# Fitting a nanobody to the strands of a bacterial cytoskeletal protein

The surface this nanobody covers is a row of β-strands and their connecting loops on a polymer-forming cytoskeletal family protein from Clostridioides difficile. Leucine, isoleucine and tyrosine side chains form a hydrophobic stripe across the strands, bordered by lysines, an arginine and loops rich in serine and glycine.

Target sequence: MNEELSSLRFDGVGKCKGGIFDNVNISGTGKIEGSVKCSKFDSSGSAKVFGTTECNEFFTSGLSKVEGNILASKVEISGLLRCTGNINSVEIDTNGIINVEGSIKSDIIHGEGYLKANENIDCENVNLSGILECNGFLNCEEVNIKWNF

Starting nanobody: QVQLVESGGGLVQPGGSLRLSCAASGFTFSSYNDYYMGWFRQAPGQGLEAVAAIYLKVDATYYADSVKGRFTISRDNSKNTLYLQMNSLRAEDTAVYYCAAIDDDDDDFFDWQDYWGQGTLVTVSS

Predicted complex (target, then binder):
């Protein structure tokens, strides 16, 4: 394991300023006061970021709030996420509860659960079993929404 | 002032079941439904893990992969109570379980002032 890259880890209660990290892991309660750039953002605890999160992979299975935008190649949510800005990604895989106050732009949106955007959704493909709520325009090349028990 | 009180923990054998309750006061589920509520757990020597959550406005639910199919989150508005039905319990489910409520409209969402209960211990052991 190469240990020259710095990572941010919360297993208890803490806060720090934003910055550039290799990985961000939150399994406790963490507050990040500023924008974050990292390779992987992974939250299974309670996290709040006061700024934009830019990463390759954004994972949450806990409670996360981003007061800013999420810029990530992959966004995977099996927890609760609130984003006050926009999500811009290549792929969104959801099995949780996602509330975006802005717009969502992604090539692919798939999975199940609840996905809400208060503005537009722009994508190529949507394959979702669950609830999709778009309060703006839904601009997609292909949309498959299934209602399952 | 919001208060959450968990109950229903205890000692149970593997394969058994428990039902956790979280009695809420200071708000009512039926009158103000912009809350996310959930169950979190912390095993000895481990960090906090989100187990299950519900968005009261639309009853949208989430479950951690480790409990999906075995645990069910629910609520009873008349009793102002959140539940976690835990079936097919395993030793790795041993933890202190916490109930939390998060106001969707609050700017302090996920702050230190988020509402948490005192926790209830679940021990799964032979």
């Amino acid at each position: 394991m190469n240990e020259e890259l710095s990572s941010l880890r919360f297993d208890g209660v803490g806060k720090c300023k934003g910055g550039i990290f290799d990985n961000v892991n939150i399994s406790g309660t963490g507050k990040i006061e500023g924008s974050v750039k990292c390779s992987k953002f992974d939250s299974s605890g309670s996290a709040k970021v006061f700024g934009t999160t830019e990463c390759n992979e954004f994972f949450t299975s806990g409670l996360s709030k981003v007061e800013g935008n999420i810029l990530a190649s992959k966004v995977e949510i099996s927890g609760l996420l609130r984003c006050t800005g926009n999500i811009n990604s290549v792929e969104i895989d959801t099995n949780g509860i996602i509330n975006v106050e802005g717009s969502i732009k992604s090539d692919i949106i798939h999975g199940e659960g609840y996905l809400k955007a208060n503005e537009n959704i722009d994508c190529e493909n949507v394959n979702l079993s669950g609830i999709l709520e778009c309060n703006g325009f839904l601009n997609c090349e292909e949309v498959n929404i299934k209602w399952n028990f | 002032q919001v208060q959450l009180v968990e109950s229903g923990g205890g000692l149970v054998q593997p394969g058994g079941s428990l039902r956790l309750s979280c009695a809420a006061s200071g708000f009512t589920f039926s009158s103000y439904n912009d809350y996310y509520m959930g169950w979190f757990r912390q095993a000895p020597g481990q960090g906090l893990e989100a187990v299950a959550a519900i968005y009261l406005k639309v009853d949208a639910t989430y479950y951690a992969d480790s409990v999906k199919g075995r645990f069910t989150i629910s609520r009873d508005n008349s009793k102002n109570t959140l539940y976690l039905q835990m079936n097919s319990l395993r030793a790795e489910d041993t933890a202190v379980y916490y109930c939390a409520a998060i106001d969707d409209d609050d700017d302090d969402f996920f702050d230190w002032q988020d509402y948490w209960g005192q926790g209830t211990l679940v021990t799964v052991s032979s």

Residues are numbered sequentially along each chain, without an antibody scheme. Every structure and change in binding described here comes from a computer model judging predicted interfaces, not from measurement.

At the start, the binder's Phe40 and Ile102 rest on target Leu63, its Tyr36 covers target Leu80 and Ile97, and its CDR2 loop meets target Ile97 and Tyr114. Each round adds mutations to the current lead, the best design so far, and is compared with it.

## CDR3 and CDR2 across the strands

Round 1, D106I+F110N+D114E, is predicted to be helpful. All three positions lie in CDR3. The binder's Asp114 has no stable contact, whereas Glu114, one carbon longer, hydrogen bonds to target Ser46 and lies against Leu63. Ile106 holds no contact here, and Asn110 gives up the phenylalanine's packing on target Ala47, Lys48 and Lys65. Glutamate's reach is a plausible explanation, but the whole pose shifts, so no single mutation earns the credit. This design becomes the current lead.

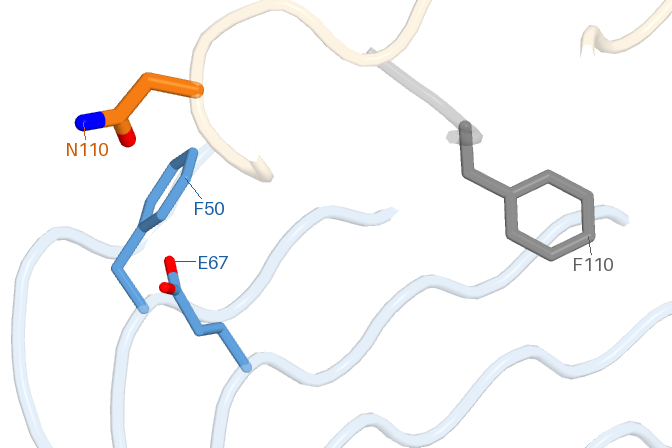
F110N near target Phe50 and Glu67, with the old binder laid onto the new pose, the old side chain in gray, the new one in orange and target residues in blue. Dashes in these pictures mark polar contacts in a single prediction; a bond that most other predictions lack is treated as absent in the text.

In round 2, Y32T+A60L+F109P is predicted to be harmful and is dropped. The binder's Phe109 lies against target Phe50, Lys65, Val66, Glu67 and Thr84, while proline keeps only a backbone hydrogen bond to Lys65. Leu60 touches more of the target than alanine does, and position 32 stays out of contact. The binder's Tyr36 and Tyr63 also lose hydrogen bonds, so the cost may be spread out.

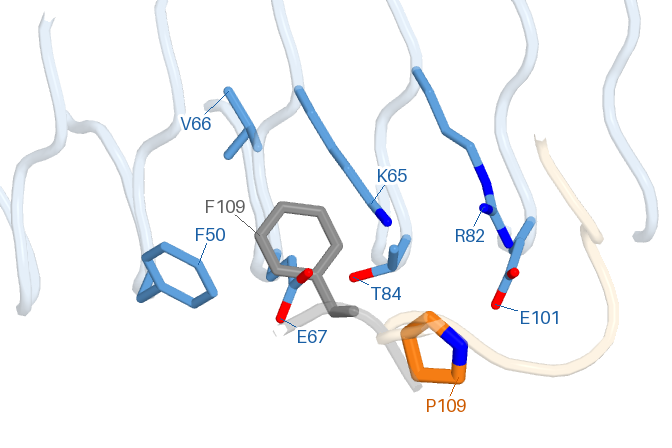
F109P beside target Phe50, Lys65, Val66, Glu67 and Thr84.

T61N+W112Y+E114F, in round 3, is predicted to be very harmful. The variant cannot be placed reliably, leaving only the current lead's contacts to reason from. There, Thr61 grazes target Gly113, and Trp112 lies along target Lys48 and Lys65. Tyrosine would offer those lysines a smaller ring, and Phe114 cannot make glutamate's side-chain hydrogen bond to target Ser46.

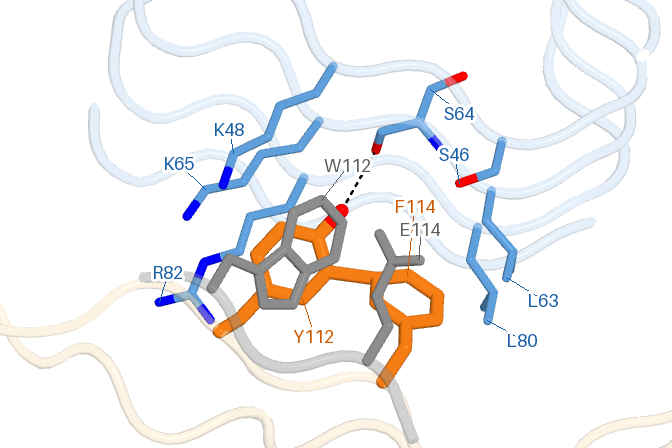
W112Y+E114F with target Ser46, Lys48, Leu63 and Lys65.

Round 4 tries A53L+Y62L+I102L+E114Y, also predicted to be very harmful, with no dependable pose. In the current lead, Ala53 touches target Leu80, Ile102 and Glu114 touch target Leu63, and Tyr62 spreads over the target's loops at Gly79 and Gly96. Crowding at 53, losing the ring at 62 or replacing Glu114 could each contribute.

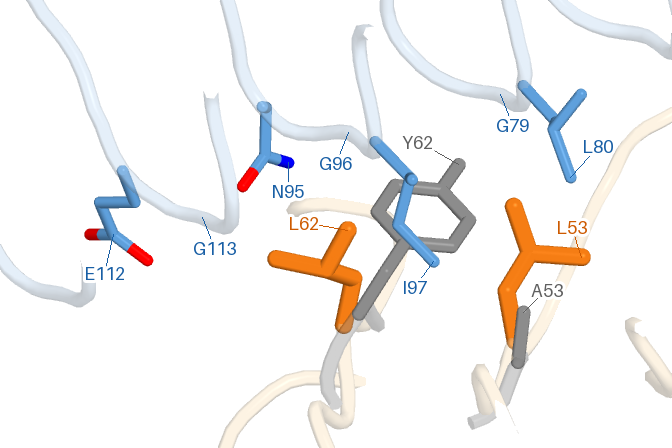
Y62L+A53L among target Gly79, Leu80, Asn95, Gly96 and Ile97.

For round 5, I54H+A60V+N110M is predicted to be harmful. His54 loses a faint contact with target Ile97, Val60 meets target Gly113 where alanine meets Tyr114, and Met110 only brushes target Lys65 and Arg82. The binder's Asp111 even gains a salt bridge to target Lys48, so the contacts do not clearly explain the result.

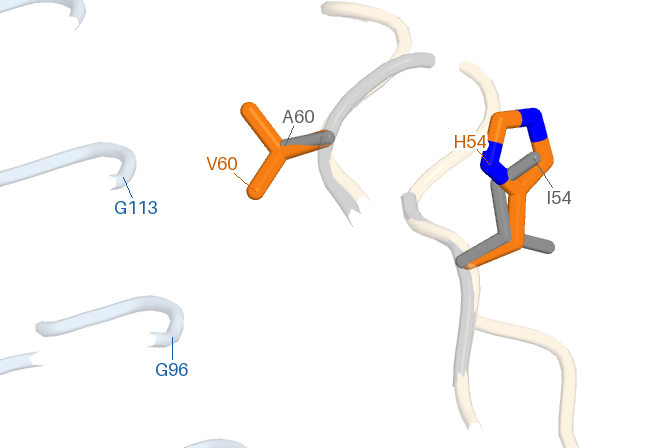
A60V+I54H near target Gly96 and Gly113, with the old binder laid onto the new pose.

Round 6, I54V+Y55W+Y62H, is predicted to be harmful. Val54 makes no lasting contact, but Trp55 adds packing on target Ile97 and Asn99, and His62 hydrogen bonds to the target backbone at Ser78, Gly79 and Asn95. Meanwhile, the binder's Tyr63 and Phe109 lose backbone hydrogen bonds. Local gains may come at the expense of fit elsewhere.

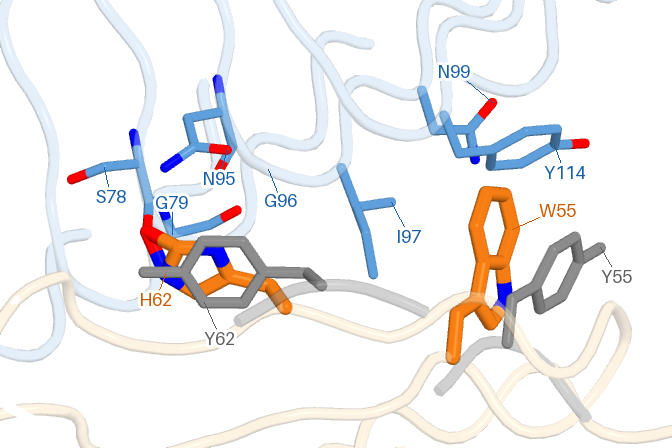
Y62H+Y55W with target Ser78, Gly79, Asn95, Ile97, Asn99 and Tyr114.

In round 7, V58T+Y62F+F109W+E114A is predicted to be very harmful, and no trustworthy pose emerges. Thr58 puts a polar group where valine meets target Tyr114, and Trp109 enlarges an already well-surrounded ring. Phe62 and Ala114 lack the groups that hydrogen bond to target Ser78 and Ser46, respectively. Replacing Glu114 is common to rounds 3, 4 and 7, which implicates it without isolating it.

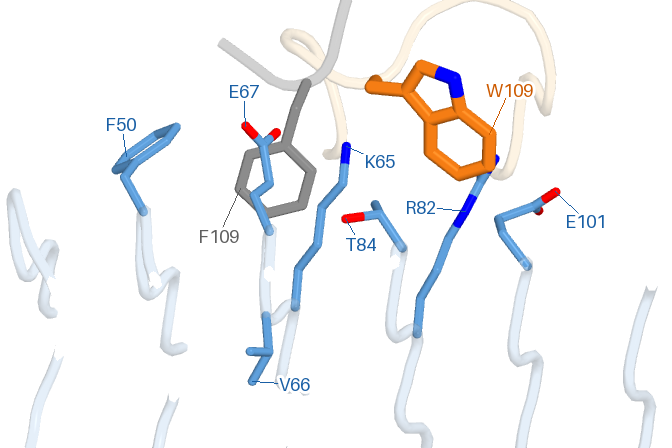
F109W amid target Phe50, Lys65, Glu67, Arg82 and Thr84.

Y32S+I102V+F109P, in round 8, is predicted to be harmless but brings no gain, so the round 1 design remains the current lead. Ser32 makes no contact, and Val102 still reaches target Leu63. Pro109 again sheds the ring's packing while keeping the backbone bond to target Lys65, suggesting that this packing matters less than its extent implies.

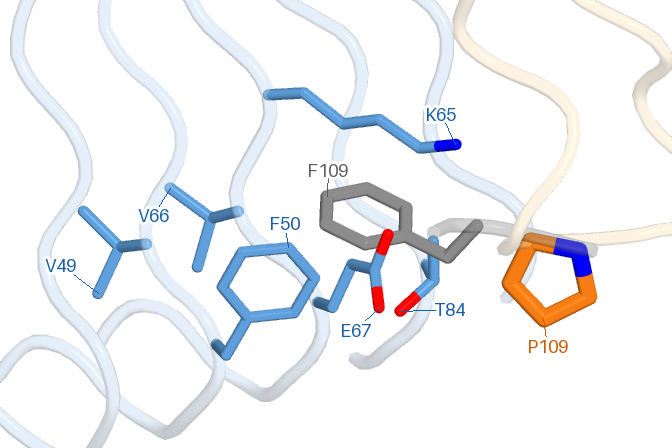
F109P with target Val49, Phe50, Lys65, Val66, Glu67 and Thr84.

## The hydrophobic stripe and its charged border

Round 9, D34G+A60I+I102V+D111G, is predicted to be helpful, and all four mutations carry forward. Ile60 keeps alanine's contact with target Tyr114 and adds Gly113 and Ile131. Val102 touches both target Leu63 and Leu80, and the binder's Tyr36 gains Leu63 and Gly79 while losing its hydrogen bond to Asn99. Fuller coverage of the stripe may be the benefit. Neither glycine holds a contact, though both could let their loops settle differently.

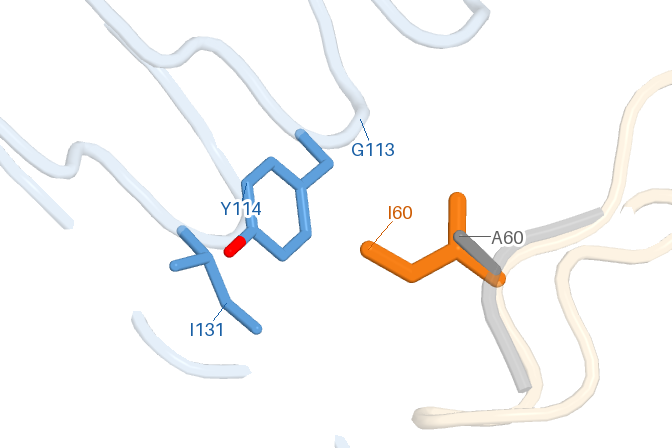
A60I beside target Gly113, Tyr114 and Ile131, with the old binder laid onto the new pose.

In round 10, I106G+F109P+G111S is predicted to be harmful. In the current lead, Ile106 now rests on target Asn99, Tyr114 and Lys116, whereas glycine only skims the surface. Pro109 loses packing on target Glu101, and Ser111 stays clear. Since F109P is tolerated in round 8, the missing isoleucine is the likelier cause.

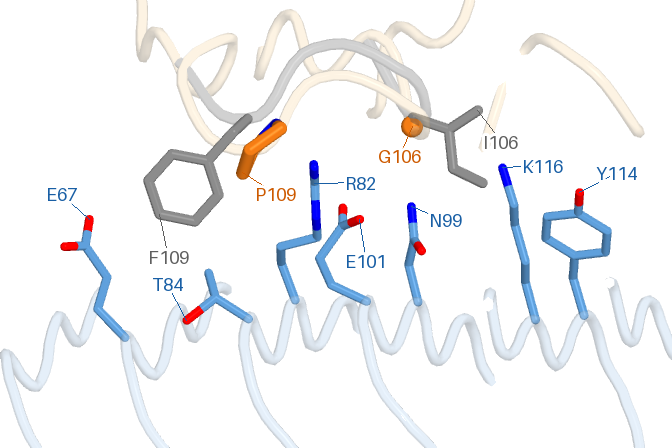
F109P+I106G with target Arg82, Asn99, Glu101, Tyr114 and Lys116.

Round 11 brings F109Y+W112E, predicted to be very harmful. The binder's Trp112 now spans target Leu63, Ser64, Lys65, Leu80 and Arg82, its broad ring suiting both the leucines and the long stems of the basic residues. Neither Glu112 nor Tyr109 keeps a stable contact, and the binder's Asp104 loses its salt bridge to target Arg82. Swapping that ring for a small charged group probably accounts for much of the damage.

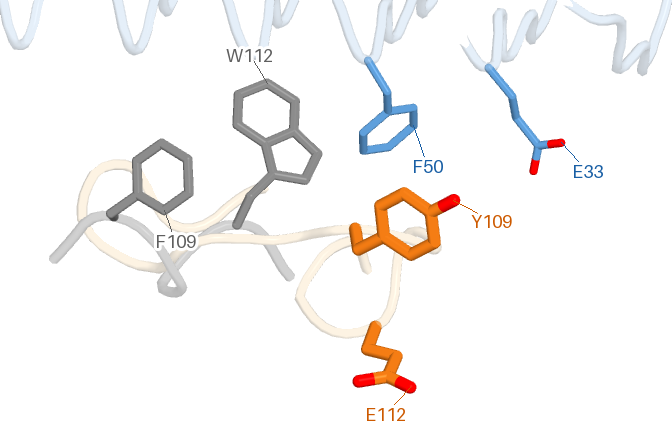
W112E+F109Y with target Glu33 and Phe50, with the old binder laid onto the new pose.

## CDR1 and the rim

N33R+Y35I, in round 12, is predicted to be helpful and joins the current lead. Neither CDR1 position holds a target contact before or after. In the binder's framework, Leu48 gains packing on target Gly45, and Ala50 loses a backbone hydrogen bond to target Ser44. These contacts leave the improvement unexplained.

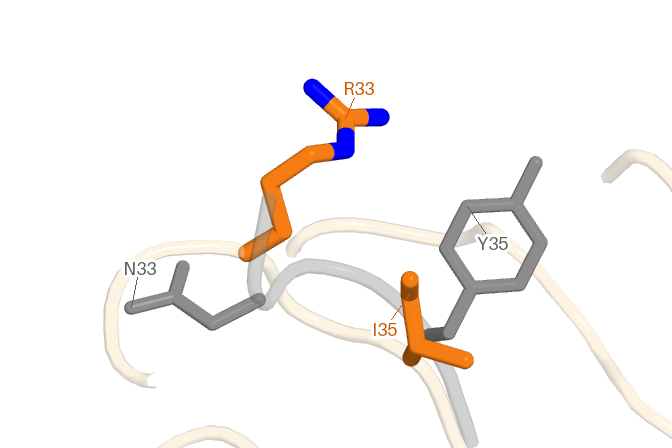
N33R+Y35I, with no target residue close enough to draw.

Round 13, I60R+F109P+N110D, is predicted to be harmless, leaving the current lead in place. Arg60 trades isoleucine's packing on target Gly113, Tyr114 and Trp147 for contact with Ile131 and a hydrogen bond to the backbone of Glu112. Pro109 lets go of target Arg82, Glu101 and Asn118, and Asp110 loses a glancing contact with Arg82. These binder positions seem permissive, although gains and losses could be cancelling.

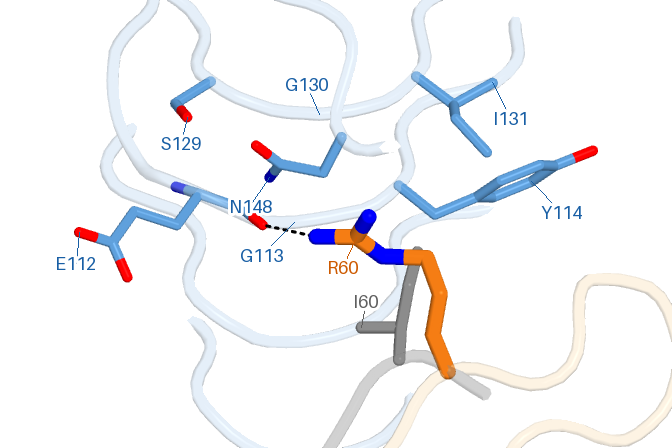
I60R near target Glu112, Gly113, Tyr114 and Ile131.

## The target's leucine pair and Lys116

In round 14, Y36A+Y62L+V102Y+W112Y is predicted to be very harmful and yields no reliable pose. The binder's Tyr36, Val102 and Trp112 all converge on target Leu63 and Leu80, while Tyr62 touches target Ser78. Shrinking two members of that cluster and enlarging the third plausibly breaks its fit.

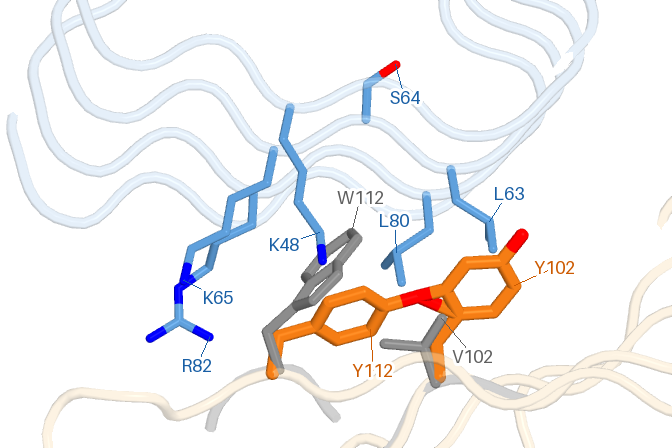
W112Y+V102Y around target Leu63, Lys65, Leu80 and Arg82, with the variant laid onto the earlier design's pose.

Round 15, R33N+I106G+D107N+G111S, is predicted to be very harmful. Gly106 keeps a backbone hydrogen bond to target Lys116 but loses the isoleucine's packing, and neutral Asn107 forfeits aspartate's salt bridge to the same lysine. Position 33 stays out of contact, and 111 only grazes the target. The drop is larger than in round 10, which may reflect the salt bridge or an indirect role for Arg33.

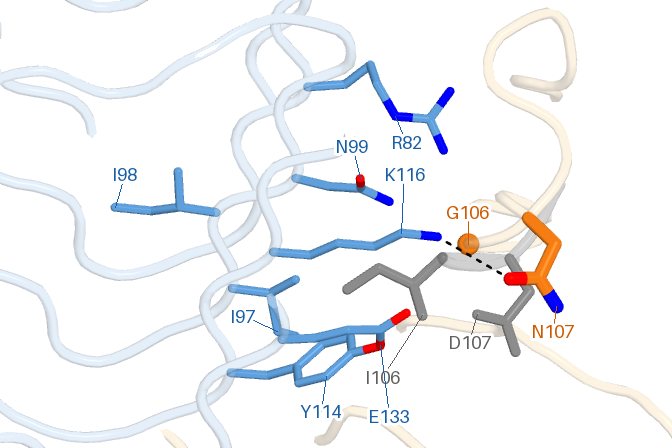
I106G+D107N with target Asn99, Tyr114, Lys116 and Glu133.

## The whole interface

The best design is the one from round 12, predicted to bind far better than the start. It carries N33R+D34G+Y35I+A60I+I102V+D106I+F110N+D111G+D114E.

Final nanobody: QVQLVESGGGLVQPGGSLRLSCAASGFTFSSYRGIYMGWFRQAPGQGLEAVAAIYLKVDITYYADSVKGRFTISRDNSKNTLYLQMNSLRAEDTAVYYCAAVDDDIDDFNGWQEYWGQGTLVTVSS

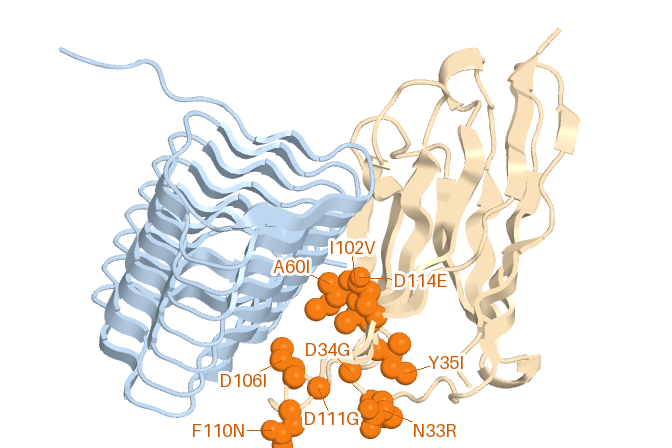
The final complex, with the target in pale blue, the binder in pale orange and side chains that differ from the start as orange spheres.

Because the mutations come in groups, preferences at single positions are inferences. The predictions favor a hydrophobic cover over target Leu63 and Leu80, made of aromatic binder residues at 36 and 40, a compact branched one at 102 and tryptophan at 112. Further along the stripe, the binder's Tyr55, Val58, Ile60 and Ile106 surround target Tyr114, while its Tyr62 rests on target Ser78.

Around that cover, the predictions favor acidic binder residues with specific partners: Glu114 for target Ser46, Asp104 for Arg82 and Asp107 for Lys116. Binder positions 60, 109 and 110 accept quite different side chains in some combinations. The changes to avoid, as modelled, are replacing Glu114, Trp112 or Tyr62, cutting Ile106 back to glycine, and reshaping the cluster over the two leucines all at once.